Engineer: The target is the Activator of Hsp90 ATPase 1 family protein from Listeria.

Target sequence: MEPEFVKQGDQTIFRMKVRINNGVASCFKLVATTAGLQKWFGELEMGELSATGYLLFHMTETEKIKMPILEFEENAALGFAWDNDAVYFQFVPLSENETQLIFTEEITQVTEHTPRDLAGWTLCLDAFKKAAEGESYTFDKAKFEVLYREYQKKLVDAAS

Starting minibinder: MLKELIKLAKYSGPYGMGQLFVVKNGEIVEVLDDVTKEEFEEYVKENKEKDPELEFYLIRSPQ

Predicted starting complex, target first:
């Protein structure tokens, strides 16, 4: 998995492509259901799966916020609000049992926090792939630190 | 207090990590970043015995 950073007007676009040894319906279910989300992103819950629906983010054991769905197409696409940004999952069938996941984050404004957010999403995509392929995942804090420093450099270089 | 801390919280690492707020007598006395749930539980166990008046909050944020 190799990240791509693209400037588009005033936005920065982060994109990653992930090949997954499972079909689009199985991959889509991982982002479209609470049971699926819980396998790779414990703070997320599906609220209402529809074009006008929302996900829930659990900030604490008792406090959660709604994240509006911005794009929905069964077995193909789910996008939702992510604070002031947006994240999009696109699933392209490569075969009956192989999917290309295209993850995109549209970043409204790069901040000092942005490299942490993107490093976190990169690890989430590792976990997503493992879950989709029926494998276990262990959070790798050392990898997070490496990615954080790499993305910090890439975002500074892009701004100059 | 919790609602107020949520307004102050910023994302502090990958998903499964958050900010740990330490509160005494209604005031924030310490904030730790990049805290896992396991680290939070150990921190609470160690520090609550030493000062039972402390309150601890782990807050995760989408950012």
């Amino acid at each position: 998995m190799e990240p791509e950073f693209v400037k588009q007007g005033d936005q920065t676009i982060f994109r990653m492509k992930v090949r997954i040894n499972n079909g689009v319906a199985s991959c889509f279910k991982l982002v479209a259901t609470t049971a699926g989300l819980q396998k790779w992103f414990g703070e997320l819950e599906m609220g209402e799966l529809s074009a006008t629906g929302y996900l829930l983010f659990h900030m604490t054991e008792t406090e959660k916020i709604k994240m509006p769905i911005l794009e929905f197409e069964e077995n193909a696409a789910l996008g939702f609000a992510w604070d002031n940004d947006a994240v999009y999952f696109q699933f392209v069938p490569l075969s009956e049992n192989e999917t290309q996941l295209i993850f995109t984050e549209e970043i409204t404004q790069v901040t000092e926090h942005t490299p942490r957010d993107l490093a976190g999403w990169t690890l989430c995509l590792d976990a997503f792939k493992k879950a989709a392929e029926g494998e276990s995942y262990t959070f790798d804090k050392a990898k997070f630190e490496v990615l954080y420093r790499e993305y910090q450099k890439k975002l500074v270089d892009a701004a100059s | 207090m919790l609602k107020e801390l949520i307004k102050l919280a910023k994302y502090s690492g990958p998903y499964g990590m958050g900010q740990l707020f330490v509160v005494k007598n209604g005031e924030i006395v310490e904030v730790l970043d990049d805290v896992t749930k396991e680290e939070f539980e150990e921190y609470v166990k160690e520090n609550k015995e030493k000062d039972p008046e402390l309150e601890f909050y782990l807050i995760r944020s989408p950012q």

Analyst: All structures and outcomes here are computed rather than measured, with each substitution's effect inferred from a structure prediction model's assessment of the interface.

Engineer: What does Arg60Lys do, in the loop after the binder's third strand?

Analyst: It is predicted to be harmless, with no real gain. Like arginine, lysine packs against target Glu43 and Phe57, forms a salt bridge with Glu43, and makes a backbone-to-backbone hydrogen bond with target Met59. It also packs against that methionine, but the two long, positive side chains seem interchangeable. The starting design remains the baseline.

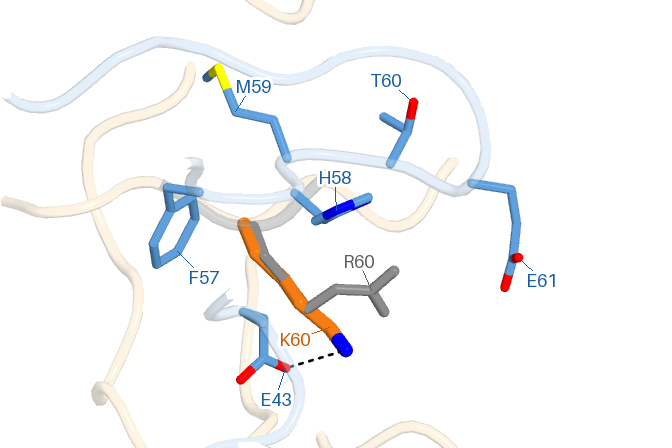
Arg60Lys near target Glu43, Phe57 and Met59, with the old side chain gray, the new one orange and target residues blue. Each close-up shows one of several predicted models, with close polar atoms joined by dashes; the description keeps to bonds found in a majority of the models.

Engineer: And Arg60Lys together with two other loop substitutions, Pro14Ile and Pro62Ile?

Analyst: Predicted affinity is higher, and all three enter the baseline. Binder Ile62 keeps proline's contacts with target Phe57, Ile65 and Trp82 and adds Asp83. Binder Ile14 stays against target Phe139 and Phe144 but loses Leu123. Since Lys60 alone changes little, the gain probably comes from one or both isoleucines, whose greasy side chains suit these aromatic patches.

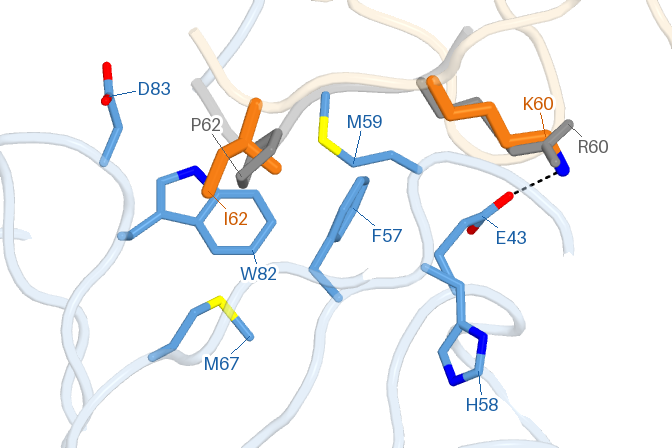
Pro62Ile and Arg60Lys beside target Glu43, Phe57, Trp82 and Asp83.

Engineer: Next is Lys60Tyr, with Asp34Gln in another binder loop.

Analyst: This is a better predicted binder, so both carry forward. Binder Tyr60 gives up the salt bridge but keeps the backbone bond and the packing on target Glu43, Phe57 and Met59. Binder Gln34 loses aspartate's salt bridge to target Arg116 and only grazes Lys141 and Phe144. Meanwhile, binder Ile62 gains a backbone hydrogen bond to target His113, and Ile59 regains an earlier contact with target Thr60. Neither salt bridge appears essential, though the credit cannot be divided.

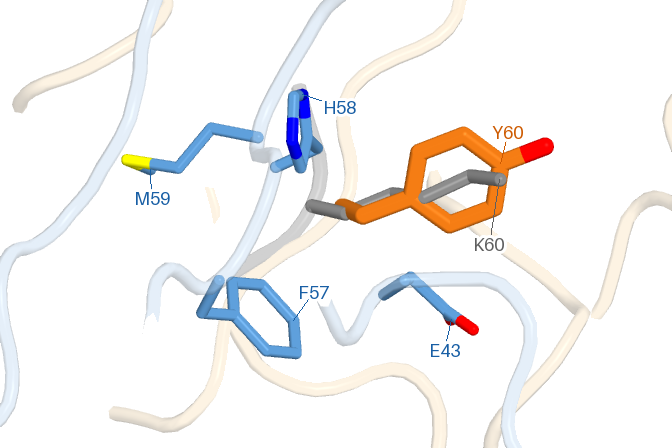
Lys60Tyr with target Glu43, Phe57 and Met59.

Engineer: What about Ile59Lys, in the third strand, plus Tyr60Gly?

Analyst: Predicted affinity is far lower, and the binder has no reliable placement. In the baseline, these neighbors cover target Glu43, Phe57, Met59 and Thr60. Losing the ring, loosening the backbone or putting a charge against methionine could each contribute.

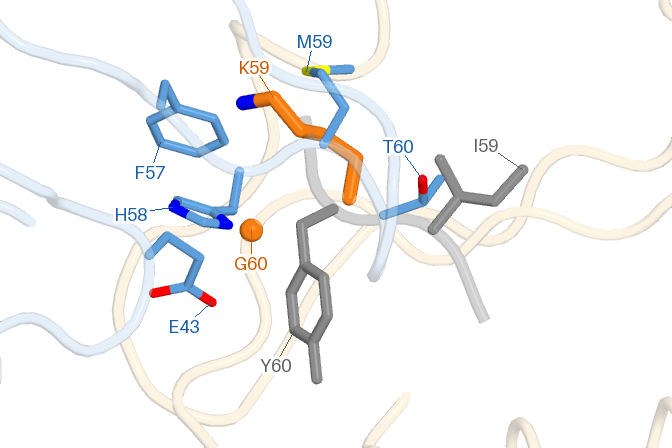
Tyr60Gly and Ile59Lys near target Phe57, Met59 and Thr60.

Engineer: Suppose we combine Ile6Asn in the first helix, Tyr11Lys in the following loop and Leu58Phe in the third strand.

Analyst: The combination is predicted to weaken binding sharply, leaving the complex uncertain. Baseline Ile6 packs on target Met59 and Glu63, Tyr11 on target His113, Arg116 and Asp117, and Leu58 just brushes target Met59 and Thr60. Asparagine sacrifices a hydrophobic side chain and lysine might repel Arg116, but no single cause is isolated.

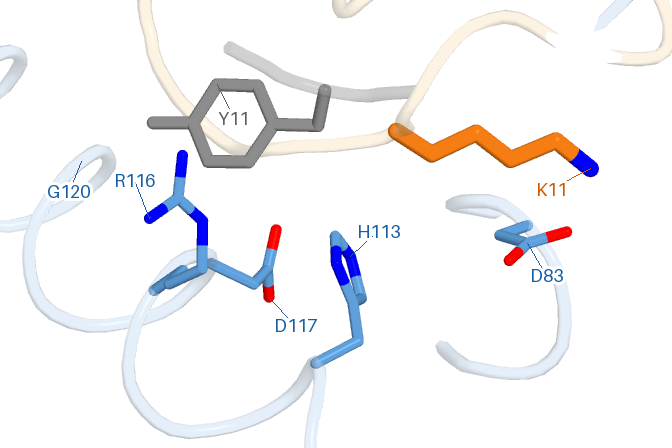
Tyr11Lys, laid onto the earlier design's pose, near target His113, Arg116 and Asp117.

Engineer: How does Tyr11Phe fare with Ile59His?

Analyst: It is a much poorer predicted binder, with no dependable pose. The pair removes a hydroxyl from the ring beside target His113 and Asp117, and puts a polar ring where isoleucine meets target Met59 and Thr60. Either might be costly.

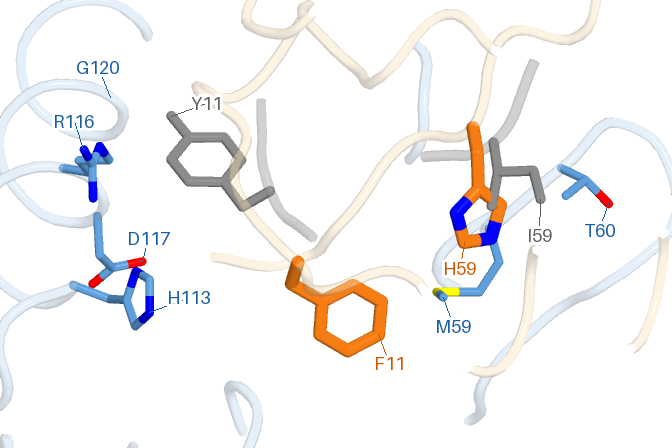
Tyr11Phe and Ile59His with target Met59, Thr60, His113 and Asp117.

Engineer: And Tyr11Phe alone?

Analyst: That is predicted to be very harmful by itself. Phenylalanine still packs on target Arg116 but loses His113 and Asp117. Only the hydroxyl differs, which suggests that this polar patch wants a partner capable of hydrogen bonding.

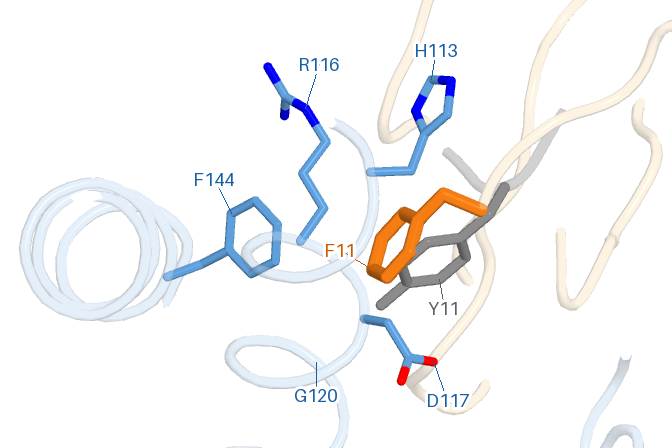
Tyr11Phe beside target His113, Arg116 and Asp117.

Engineer: What happens with Gln34Trp in the binder's loop?

Analyst: Predicted affinity is lower. Tryptophan packs against target Lys141 and Phe144, which glutamine hardly reaches. However, binder Tyr11 loses target Arg116, Ile59 loses target Met59, and Ile62 loses its bond to target His113. The bulky ring may buy local contact by shifting the rest of the binder.

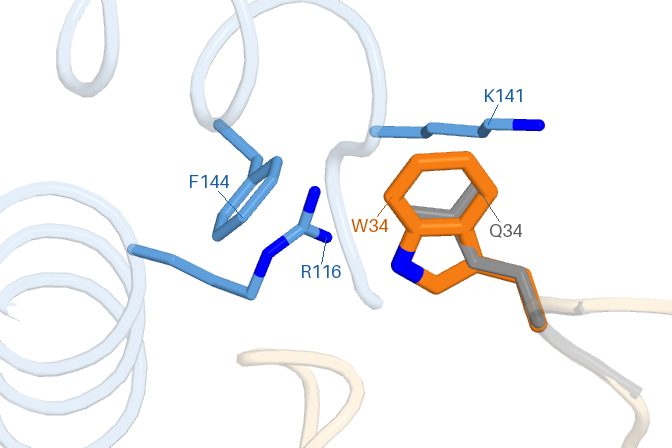
Gln34Trp near target Arg116, Lys141 and Phe144.

Engineer: Now take Tyr11Phe with Asp33Ser in a loop and Lys37Leu in the second helix.

Analyst: This design is far inferior by the score, and its placement is unresolved. Baseline Asp33 has no consistent target partner, while Lys37 forms a salt bridge with target Glu61 that leucine cannot make. Tyr11Phe could account for the drop alone, so we learn little about the others.

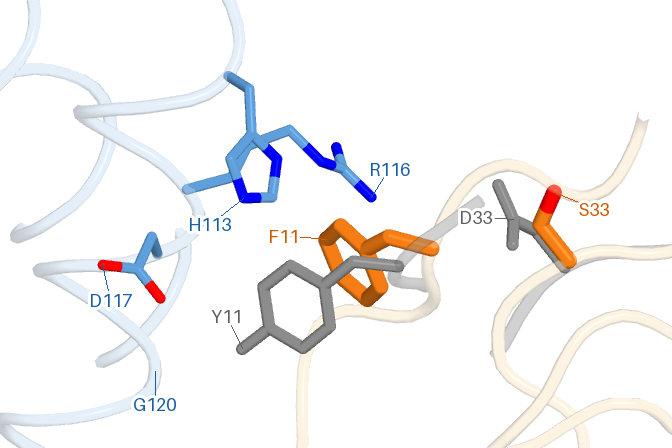
Tyr11Phe and Asp33Ser, laid onto the earlier design's pose, with target His113, Arg116 and Asp117.

Engineer: What about Leu58Trp with the loop substitutions Gly13Gln and Ile62Leu?

Analyst: Together they are predicted to weaken binding greatly, and no trustworthy pose emerges. Baseline Gly13 lies lightly against target Arg116, Gly120 and Phe144, and Leu58 against target Met59 and Thr60, so larger residues might crowd either site. Leucine also reshapes the side chain facing target Phe57, Ile65 and Trp82. These effects cannot be separated.

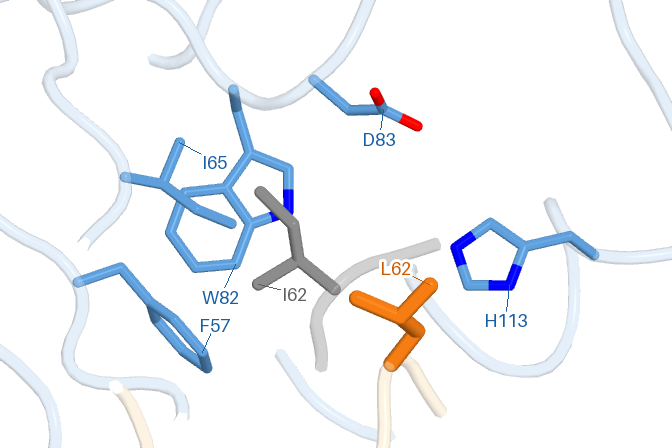
Ile62Leu, laid onto the earlier design's pose, beside target Phe57, Ile65 and Trp82.

Engineer: And Ile62Leu paired with Tyr60Arg?

Analyst: That makes a poorer predicted binder. Binder Arg60 keeps tyrosine's contacts and restores the salt bridge with target Glu43. Leu62 keeps isoleucine's packing partners but loses the backbone bond to target His113. Whichever substitution is responsible, regaining the charge pair is not enough to compensate.

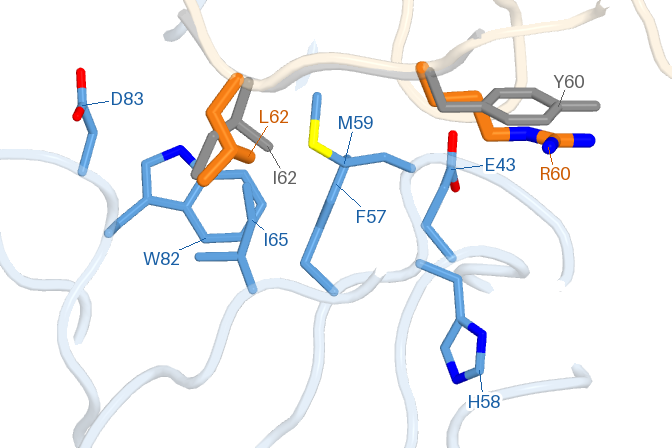
Ile62Leu and Tyr60Arg with target Glu43, Phe57, Ile65 and Trp82.

Engineer: What do Ile6Met in the first helix and Tyr15Gly in the following loop do?

Analyst: Predicted affinity falls steeply. Binder Met6 retains isoleucine's contacts with target Met59 and Glu63. Baseline Tyr15, however, packs among target Phe41, Trp82, Gly120 and Cys124 and hydrogen bonds to Trp82 and Asp117, whereas glycine makes only glancing contacts. Emptying that pocket is the likelier cause, though it is not tested alone.

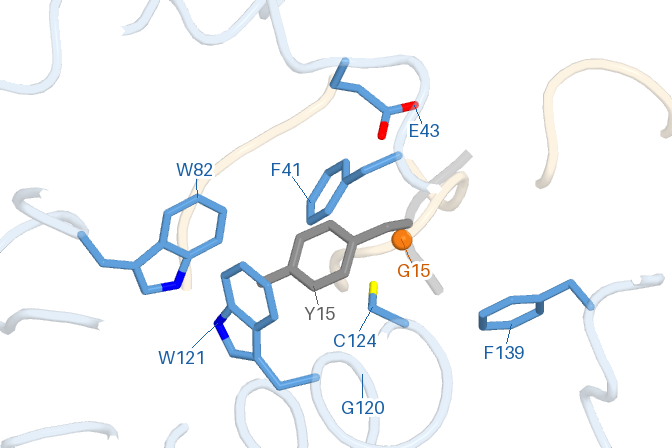
Tyr15Gly among target Phe41, Trp82, Gly120 and Cys124.

Engineer: How about Tyr60His by itself?

Analyst: Predicted affinity is essentially unchanged, so the baseline keeps tyrosine. Histidine preserves the packing on target Glu43, Phe57 and Met59, along with the backbone bond. A smaller flat ring apparently serves as well.

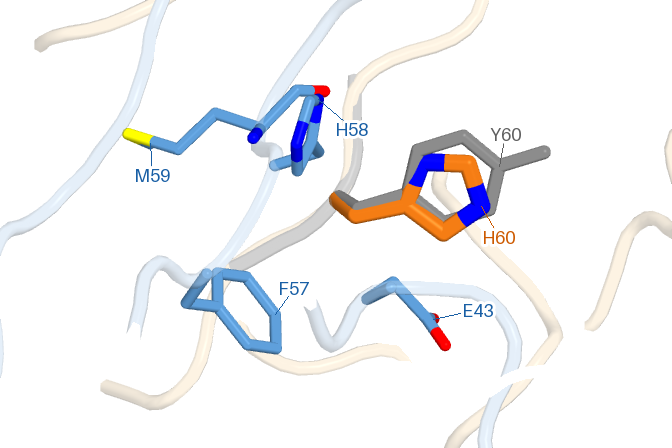
Tyr60His against target Glu43, Phe57 and Met59.

Engineer: Next come Tyr11Trp and Gly13Ile, in the same binder loop.

Analyst: The pair is predicted to be strongly harmful. Trp11 keeps target His113 and Arg116 but trades Asp117 for Glu112, and Ile13 packs on target Phe144. Nearby, binder Tyr15 loses target Cys124, while farther off Ile59 loses target Met59. The added bulk may unseat the loop.

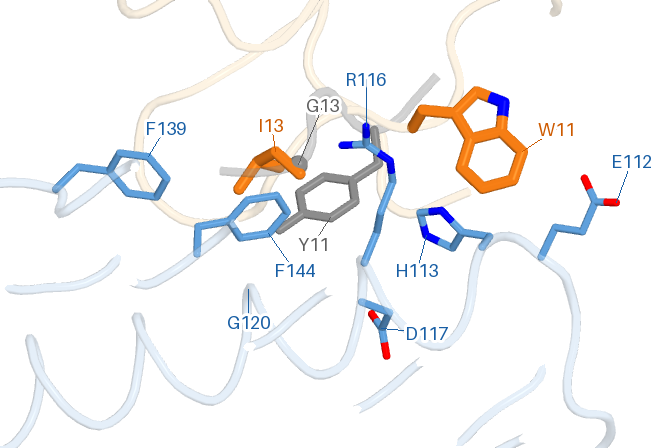
Tyr11Trp and Gly13Ile near target Glu112, His113, Arg116 and Phe144.

Engineer: And the three loop substitutions Gly13Asp, Asp33Phe and Tyr60Arg?

Analyst: They give a far poorer predicted binder, without a credible pose. Arginine at binder position 60 is compatible with a pose in other designs, so suspicion falls more on the other two. Aspartate may not fit glycine's spot near target Gly120 and Phe144, and phenylalanine removes a negative charge near target Arg116.

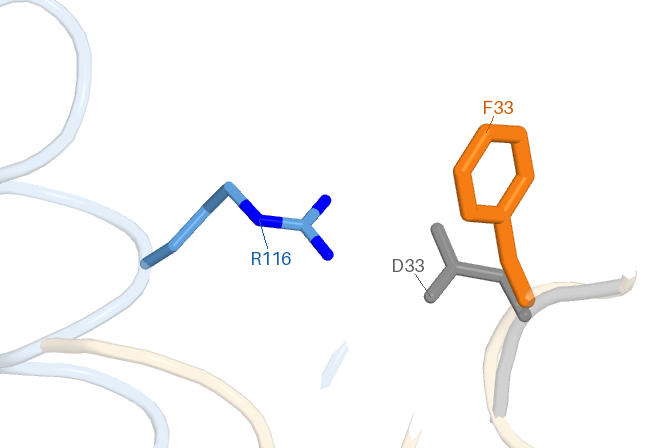
Asp33Phe, laid onto the earlier design's pose, near target Arg116.

Engineer: What does Tyr11Glu do alone?

Analyst: It is predicted to strengthen binding and joins the baseline. Where tyrosine only packs, binder Glu11 hydrogen bonds to target His113 and makes a backbone hydrogen bond with Arg116. Binder Asp33 also gains a salt bridge to that arginine. These gains seem to outweigh the like charge of nearby target Asp117 and the loss of Ile62's bond to His113. Alongside the phenylalanine result, this suggests that a polar, oxygen-bearing tip matters more than a ring.

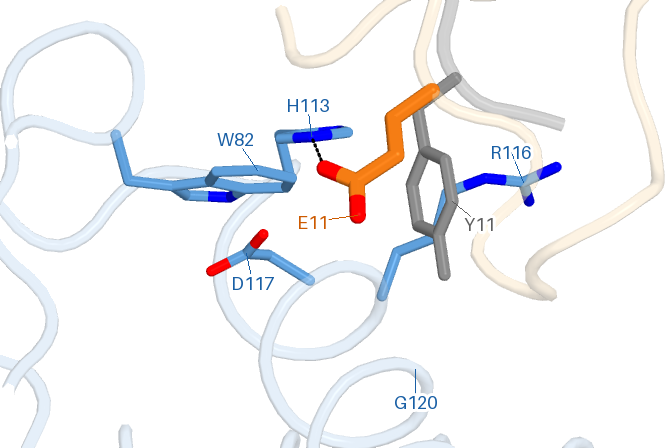
Tyr11Glu with target His113, Arg116 and Asp117.

Engineer: And Tyr60Val on that baseline?

Analyst: Predicted affinity is much lower. Valine keeps target Glu43, Phe57 and the backbone bond, but no longer packs on target Met59. Across the interface, binder Glu11 loses both hydrogen bonds and Ser12 loses its backbone bond to target Arg116. A short, branched side chain may seat the binder differently from the longer or ring-shaped ones.

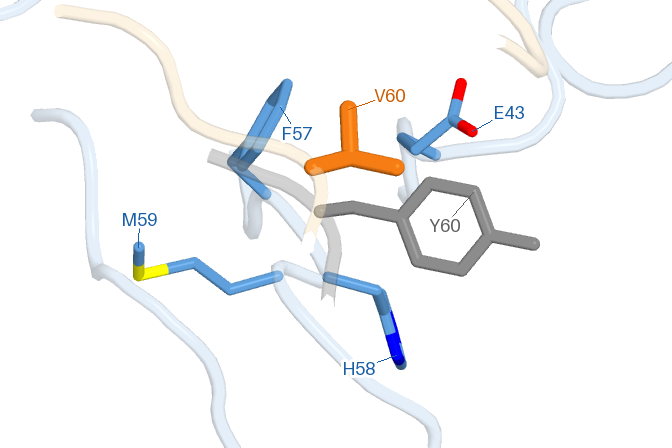
Tyr60Val beside target Glu43, Phe57 and Met59.

Engineer: Which design comes out best overall?

Analyst: The one carrying Tyr11Glu, Pro14Ile, Asp34Gln, Arg60Tyr and Pro62Ile. Its predicted affinity is far higher than the starting design's, and its interface is modelled with confidence.

Final sequence: MLKELIKLAKESGIYGMGQLFVVKNGEIVEVLDQVTKEEFEEYVKENKEKDPELEFYLIYSIQ

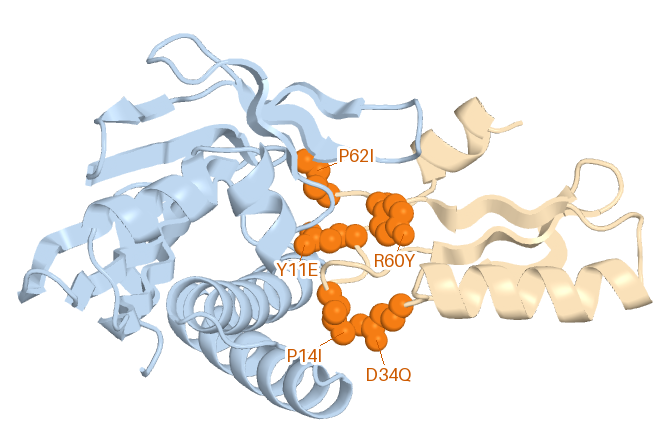
The whole final complex, with the target pale blue, the binder pale orange and side chains that differ from the start as orange spheres.

Engineer: So what does this target want from a binder?

Analyst: The predictions favor two main contact regions. In the binder's first loop, they favor glutamate at 11 for target His113 and Arg116, supported by Ser12 and Asp33. Tyr15 appears to be an anchor, finally resting on target Trp40, Phe41 and Cys124, with Ile14 against target Phe139 and Phe144. Near the binder's C-terminus, they favor tyrosine or histidine at 60, its backbone bonded to target Met59, and isoleucine at 62 against target Phe57, Ile65 and Trp82. Binder Ile6 and Ile59 add hydrophobic cover for target Met59.

The clearest things to avoid are phenylalanine at binder position 11, valine at 60 and tryptophan at 34. Replacing Gly13, stripping Tyr15, enlarging Leu58 or making position 6 or 59 polar also looks unfavorable in the predictions, although that evidence comes only from combined substitutions.